The binder covered a mostly helical surface of its target, a NIPSNAP domain-containing protein from Bacillaceae. Acidic side chains and arginines lay along this surface, interspersed with nonpolar residues such as alanine and isoleucine.

Target sequence: MNKITVLTEYKAEDGKKENVLSAIDELKEQIEALGGREVIIYEGVDQPGLFVEQFLLPNMQAYEKMKRIREEERIDFWQTFNSYILGGKKKINMWAFEKK

Starting design, an 82-residue minibinder: MSLEELLEIIEEKFDERMIKSNGEELFYLFQNFLDDEDNEEMIIIFANMRHIFRRKGKKYSKEDRELLMKYAEKLKEIIKKQ

A model of the two together, with the target as the first chain:
């Protein structure tokens, strides 16, 4: 099976953009801890406070694990990070793509 | 490095020398284990310990130390069951 490209999209809550920005280094580390590789974080040029994560996972099992662990918030970092997001964890959109 | 060696480092490094040391070294060690670890409970514990160690340059509180020791004890329990 080919590697999975993951895109994750969310907006910082009003007044919390700097919290997201300050957390980016640890965000990358925590994504890597769940198996993510080649992690790149973007902020929207036309939409300040809109963020997109791009990273690779080895398969769909790893993708489902990433989604579940981030949603379950048993890791304190994710609980804190998700609280910075407009609408909370329910408004974090994640998609898995296969490169063609 | 083995998980036993990592636990020994954790126990040793949570004395007074932790203030001067090596949060970066422990951080890198955790990253290596997380890359290869299949046990989800261990992944969660490592990630929480990493979150505490991420505060480089900050003096660790008594609460931080107690929490790290609790995580180390949980890791030992998991190893015994494996």
């Amino acid at each position: 099976m080919n590697k999975i490209t993951v895109l994750t999209e969310y907006k910082a809550e009003d007044g919390k953009k700097e919290n997201v920005l300050s957390a980016i280094d640890e965000l990358k580390e925590q994504i890597e801890a769940l198996g993510g590789r080649e992690v790149i974080i973007y902020e929207g040029v036309d939409q300040p406070g809109l963020f997109v994560e791009q990273f690779l996972l080895p398969n769909m099992q790893a993708y489902e694990k990433m989604k579940r662990i981030r949603e379950e918030e048993r890791i304190d970092f994710w609980q804190t990070f998700n609280s910075y997001i407009l609408g909370g964890k329910k408004k974090i959109n994640m998609w898995a793509f296969e490169k063609k | 490095m083995s998980l036993e060696e990592l636990l020994e480092i954790i126990e040793e490094k949570f004395d007074e020398r932790m203030i001067k040391s090596n949060g970066e070294e422990l951080f890198y060690l955790f990253q290596n284990f997380l890359d290869d670890e299949d046990n989800e409970e261990m992944i969660i514990i490592f990630a929480n310990m990493r979150h505490i160690f991420r505060r480089k340059g900050k003096k660790y509180s008594k609460e931080d130390r107690e929490l790290l020791m609790k995580y180390a004890e949980k890791l030992k329990e998991i190893i015994k069951k494996q």

The binder's third helix supplied most of the starting contacts, with some help from its second. Each step applied one or more edits to the template, meaning the best design up to that point. All structures and outcomes came from computational evaluation of the interface, and none was measured in an experiment.

## Step 1: Binder positions 41 and 44

E41R/I44Q changed two residues of the third helix. Binder Glu41 had formed a salt bridge with target Arg74, and binder Ile44 had rested against target Arg74 and Ile75. Computed binding went down sharply, and the starting design remained the template.

The variant could not be placed reliably on the target. A positive charge facing an arginine was probably unfavorable, as was a polar amide in place of nonpolar packing, but the two effects could not be separated.

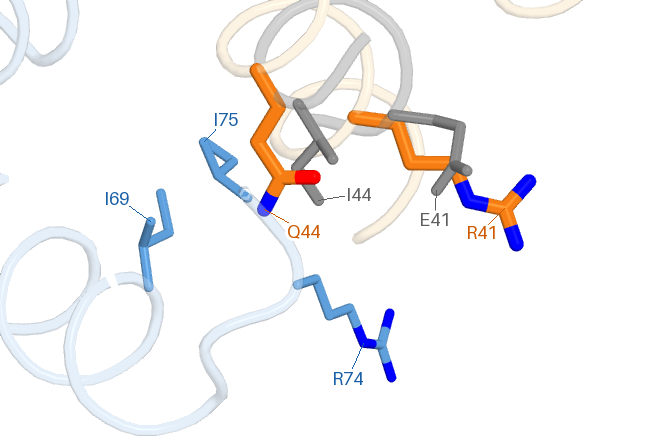
I44Q/E41R near target Ile69, Arg74 and Ile75, with old side chains in gray, new ones in orange and target residues in blue. Dashes in these pictures mark polar contacts in a single prediction; the discussion ignores those that don't recur across predictions.

## Step 2: Three charged residues

In E40L/E41R/R54Y, binder Glu40 had paired with target Arg68 and touched Ile69, while lying near the like charge of Glu72. Binder Glu41 had paired with target Arg74, and binder Arg54 with target Asp25 and Glu29. The modelled interface deteriorated severely, and the edits were dropped.

No dependable binding arrangement emerged. The charge reversal shared with step 1 was a plausible cause, although salt bridges had been removed at both ends of the helix.

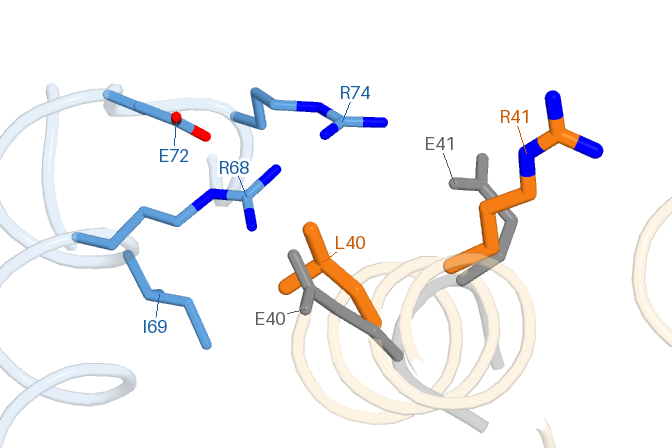
E40L/E41R beside target Arg68, Ile69, Glu72 and Arg74.

## Step 3: The loop and the helix start

D38N/E40V neutralized binder Asp38, a loop residue that had only grazed target Lys65, and binder Glu40, the partner of target Arg68. The modelled interaction got weaker, so the template stood.

Binder Asn38 made no lasting contact, while Val40 lay against target Lys65 and Ile69. This packing apparently did not repay the lost salt bridge, though the loop edit may also have contributed.

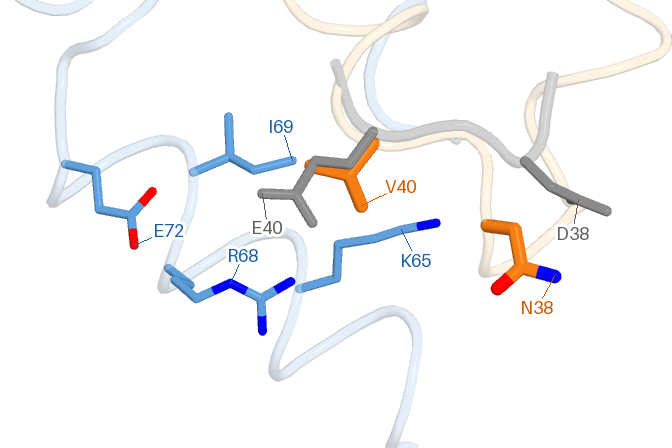
E40V/D38N with target Lys65, Arg68, Ile69 and Glu72.

## Step 4: Binder positions 47 and 54

A47M/R54K enlarged binder Ala47, which had touched target Ile75, and put lysine where binder Arg54 had bridged to target Asp25 and Glu29. The variant was predicted to bind more weakly and was set aside.

Binder Met47 reached target Gln30, Ala33, Leu34 and Ile75, and binder Ile44 gained contact with target Ile69. Binder Lys54, despite keeping the charge, merely brushed target Glu29. Crowding by methionine or the uncompensated loss of salt bridges could have explained the result; more contact did not guarantee a better fit.

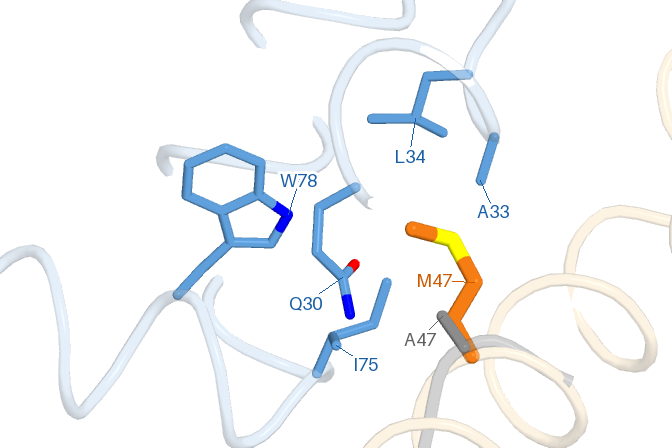
A47M among target Gln30, Ala33, Leu34, Ile75 and Trp78.

## Step 5: Binder positions 27, 48 and 54

Before F27L/N48E/R54Q, binder Phe27 had no regular target partner, whereas binder Asn48 had hydrogen-bonded to the backbone of target Arg74 and Asp76. Binder Arg54 had held its salt bridges. Computed binding fell steeply, leaving the template unchanged.

The binder's position became uncertain. An asparagine amide can donate hydrogen bonds and a glutamate carboxylate cannot, so N48E may have broken the backbone contacts while bringing negative charge near target Asp76. It was not tested alone.

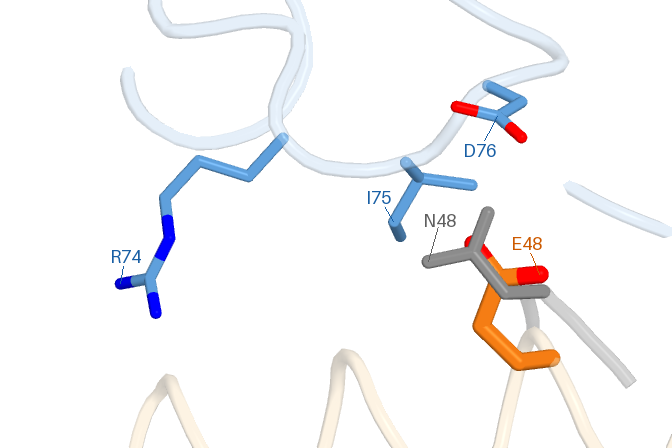
N48E next to target Arg74, Ile75 and Asp76.

## Step 6: An aspartate and a histidine

D35W/H51L replaced binder Asp35, which had formed a salt bridge with target Arg37, and binder His51, which had hydrogen-bonded to target Glu26 and nestled against Glu26, Asp76 and Phe77. The modelled interaction got much weaker, and neither edit was kept.

No trustworthy complex was obtained. Leucine lacked histidine's ring and its hydrogen-bonding nitrogens, which suggested one cause, and the bulk of tryptophan offered another.

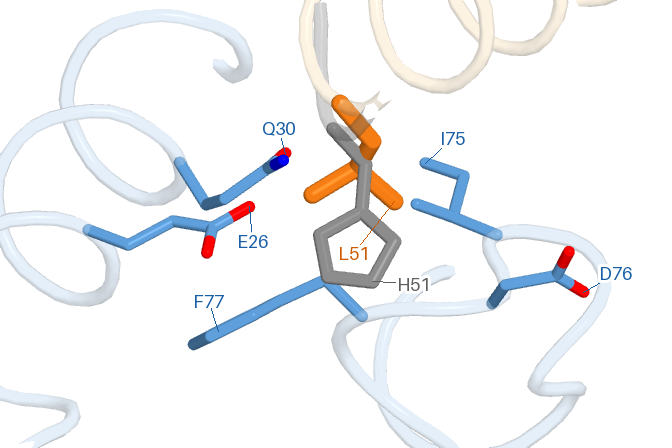
H51L, laid onto the earlier design's pose, with target Glu26, Gln30, Ile75, Asp76 and Phe77.

## Step 7: Two aromatic side chains

E41W/H51Y put large rings where binder Glu41 had paired with target Arg74 and binder His51 had bonded to target Glu26. This variant was predicted to bind far more weakly and was discarded.

Its contacts could not be assigned with confidence. Tyrosine could still donate a hydrogen bond, but perhaps reached too far to copy histidine's, and tryptophan supplied no negative charge for the arginine.

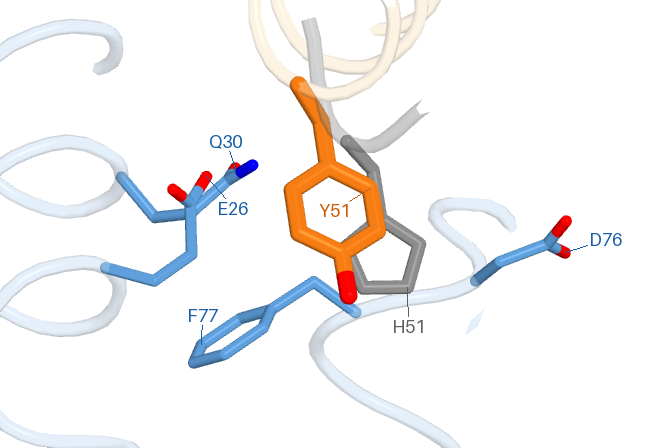
H51Y facing target Glu26, Gln30, Asp76 and Phe77.

## Step 8: A longer acid in the loop

D38E lengthened binder Asp38, which had made only glancing contact with target Lys65. Computed binding stayed about level, and the template kept its aspartate.

Binder Glu38 found no stable partner on the target. This peripheral position seemed to contribute little with either length of acid.

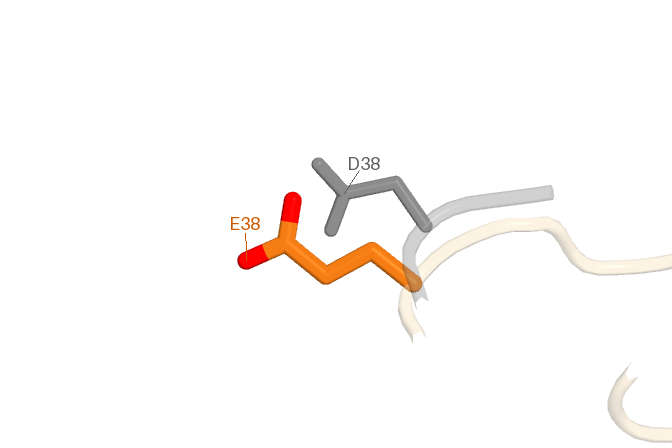
D38E, with no target residue near enough to be drawn.

## Step 9: Binder positions 27, 47 and 54

F27L/A47E/R54A altered the binder's noncontacting Phe27, its Ala47 against target Ile75, and its Arg54 opposite target Asp25 and Glu29. The modelled interface deteriorated greatly, and the template was retained.

The prediction did not settle on a binding mode. Pushing a larger, charged side chain against isoleucine was a likely cost, and alanine at binder position 54 offered little to replace the salt bridges.

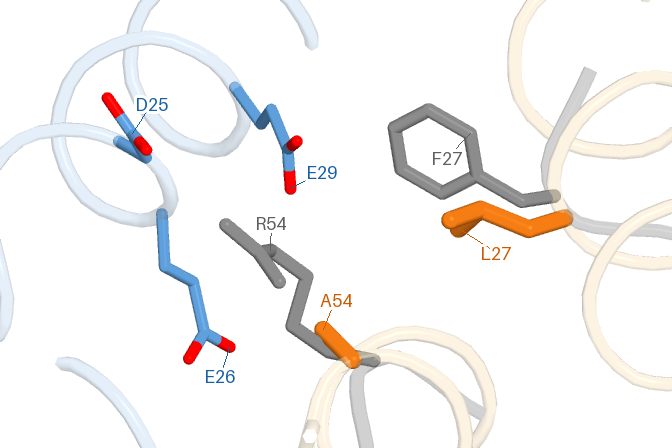
R54A/F27L, laid onto the earlier design's pose, with target Asp25, Glu26 and Glu29.

## Step 10: A loop phenylalanine

F14V shrank binder Phe14, which had made no consistent contact with the target. The modelled interaction was essentially unchanged, and the edit was not carried forward.

Binder Val14 also stayed out of the interface, presumably the reason that losing the ring mattered so little.

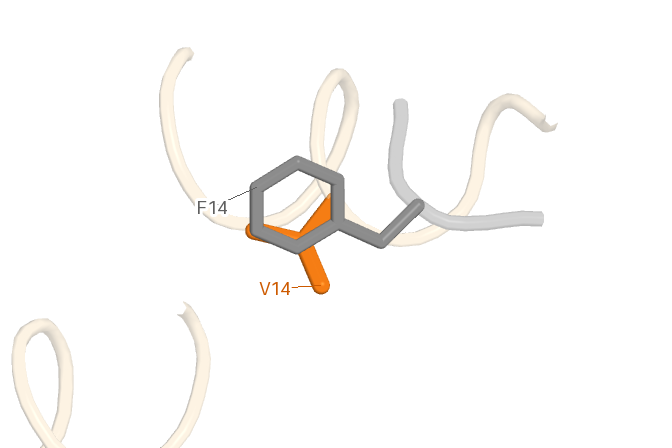
F14V, with no target residue within drawing distance.

## Step 11: Adjacent helical turns

A47V/H51F changed binder Ala47, the neighbor of target Ile75, and binder His51, the hydrogen-bond partner of target Glu26. Computed binding went down by a wide margin, and both edits were rejected.

No reliable placement was found. Phenylalanine preserved a ring without its polar atoms, and branched valine needed more room than alanine, so either could have disturbed the fit. Every replacement of binder His51 had fared badly, though always alongside another edit.

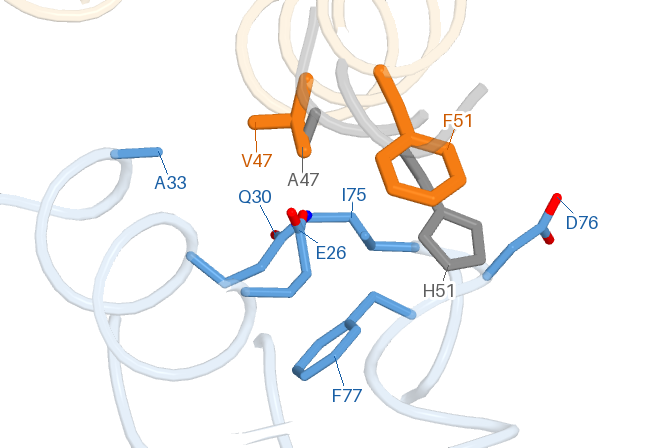
H51F/A47V with target Glu26, Gln30, Ala33, Ile75, Asp76 and Phe77.

## Step 12: Binder positions 41 and 43

E41Y/I43P replaced binder Glu41, the partner of target Arg74, and binder Ile43, which had lightly touched target Ala33, Leu34 and Lys65. The modelled interaction became far weaker, so the starting design was still the template.

The resulting complex was too uncertain to read. Proline, lacking a backbone amide hydrogen, may have distorted the main binding helix, while tyrosine could not preserve the salt bridge.

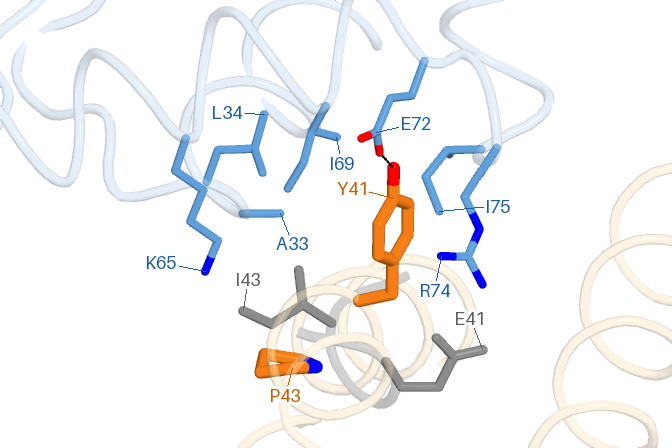
E41Y/I43P near target Ala33, Leu34, Lys65 and Arg74.

## Step 13: A tyrosine and two arginines

Y28K/R50L/R54M involved binder Tyr28, which had no persistent target contact, and two binder arginines. Arg50 had touched target Glu29 and hydrogen-bonded to its backbone, while Arg54 had bridged to target Asp25 and Glu29 and leaned on Glu26. The modelled interface improved, and this variant became the template.

Binder Leu50 lay against target Glu29 and Gln30, and binder Met54 against target Glu26 and Glu29. Binder Lys28 stayed off the interface, but binder Lys56 gained a salt bridge with target Asp25. Leucine and methionine plausibly suited the hydrocarbon stems of the target's polar side chains. No edit could be credited alone, but the arginines were evidently replaceable in this combination.

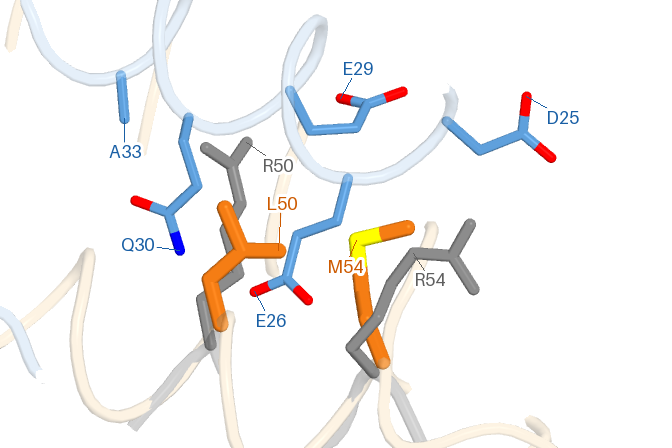
R54M/R50L against target Asp25, Glu26, Glu29, Gln30 and Ala33.

## Step 14: Neighbors in the second helix

L34F/D35Q was applied to the new template, where binder Leu34 had only skimmed target Ala33 and binder Asp35 had paired with target Arg37. Computed binding went up, and both edits were carried forward.

Binder Phe34 had no regular contact, while Gln35 made a backbone hydrogen bond with target Arg37. Binder Gln31 gained a hydrogen bond to target Glu29, and binder Met54 now reached target Asp25, which lost its bridge to binder Lys56. These scattered changes suggested that the binder had settled a little differently, trading salt bridges for hydrogen bonds and packing.

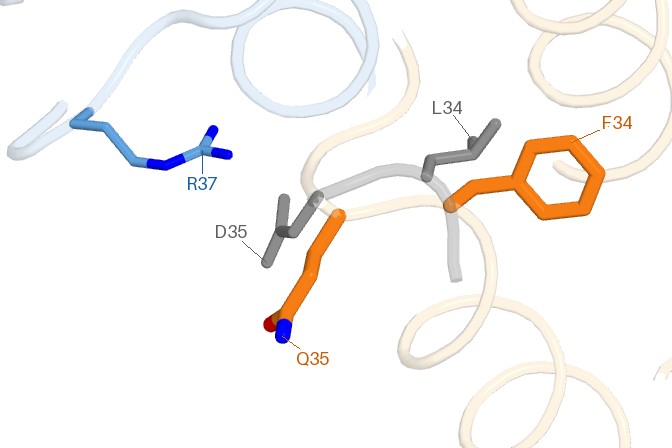
D35Q/L34F near target Arg37, with the old binder laid onto the new pose.

## Step 15: The first helix

I10L exchanged binder Ile10, which had no sustained contact with the target, for its isomer. The design was predicted to bind more tightly and took over as the template.

Binder Leu10 did not engage the target either, so the contacts did not explain the gain. Leucine's greater preference for helices might have helped indirectly.

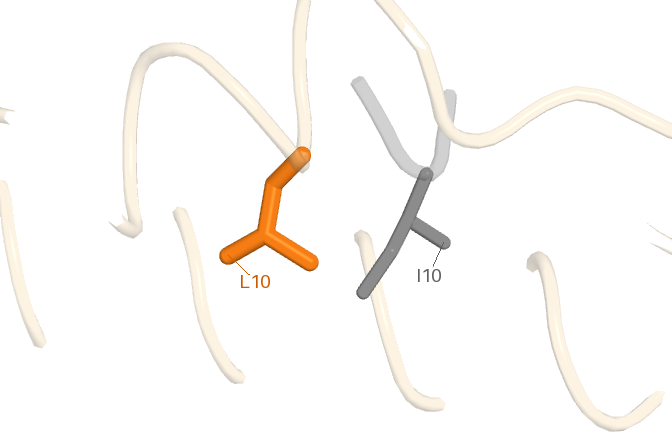
I10L, with the old binder laid onto the new pose and no target residue close enough to show.

## Step 16: Binder positions 47 and 62

A47L/K62E enlarged binder Ala47, which had touched target Ile75 and made a backbone hydrogen bond with target Gln30. It also reversed the charge of binder Lys62, a fourth-helix residue outside the interface. The modelled interface deteriorated sharply, and the edits were dropped.

Binder Leu47 kept alanine's contacts and added target Leu34. Elsewhere, binder Gln31 and Gln35 lost their hydrogen bonds, and binder Met54 lost contact with target Asp25. The larger side chain may have wedged the surfaces apart. That reading fitted the methionine, glutamate and valine variants too, although none isolated this position.

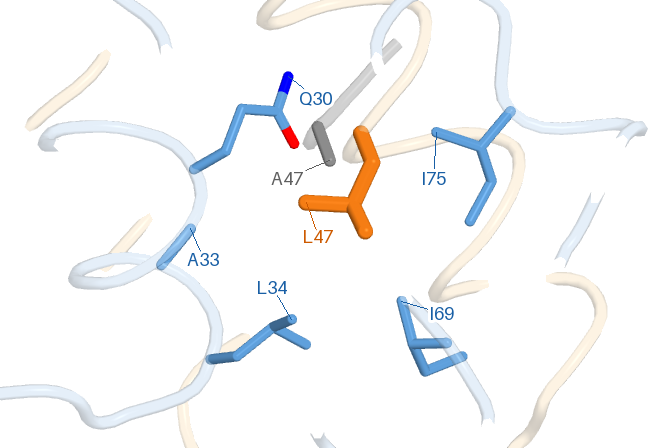
A47L among target Gln30, Ala33, Leu34, Ile69 and Ile75.

## What the predictions favored

The best design came from step 15, carried I10L/Y28K/L34F/D35Q/R50L/R54M, and was predicted to bind far more tightly than the start, with a confidently modelled interface.

Final sequence: MSLEELLEILEEKFDERMIKSNGEELFKLFQNFFQDEDNEEMIIIFANMLHIFMRKGKKYSKEDRELLMKYAEKLKEIIKKQ

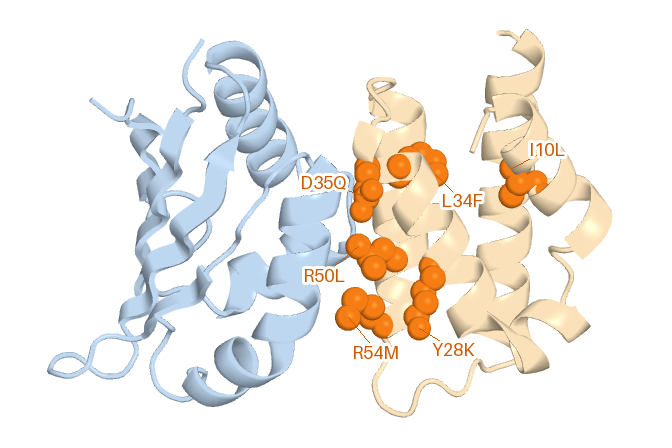
The whole final complex, with the target in pale blue, the binder in pale orange and side chains that differ from the start as orange spheres.

The predictions favored a binder helix with acidic Glu40 and Glu41 facing target Arg68 and Arg74, followed by nonpolar Ile44 and small Ala47 over target Ile75. Binder Asn48 supplied an amide for the target backbone, and binder His51 a polar ring for target Glu26. At binder positions 50 and 54, leucine and methionine were favored together over arginines, even against an acidic surface. Glutamines at binder positions 31 and 35 added hydrogen bonds from the second helix.

Since most edits came in groups, these preferences remained inferences. Within that limit, the predictions argued against removing the binder's acids at 40 and 41, enlarging its Ala47, replacing its Asn48 or His51, making its position 44 polar, or putting proline into the helix that carried the interface.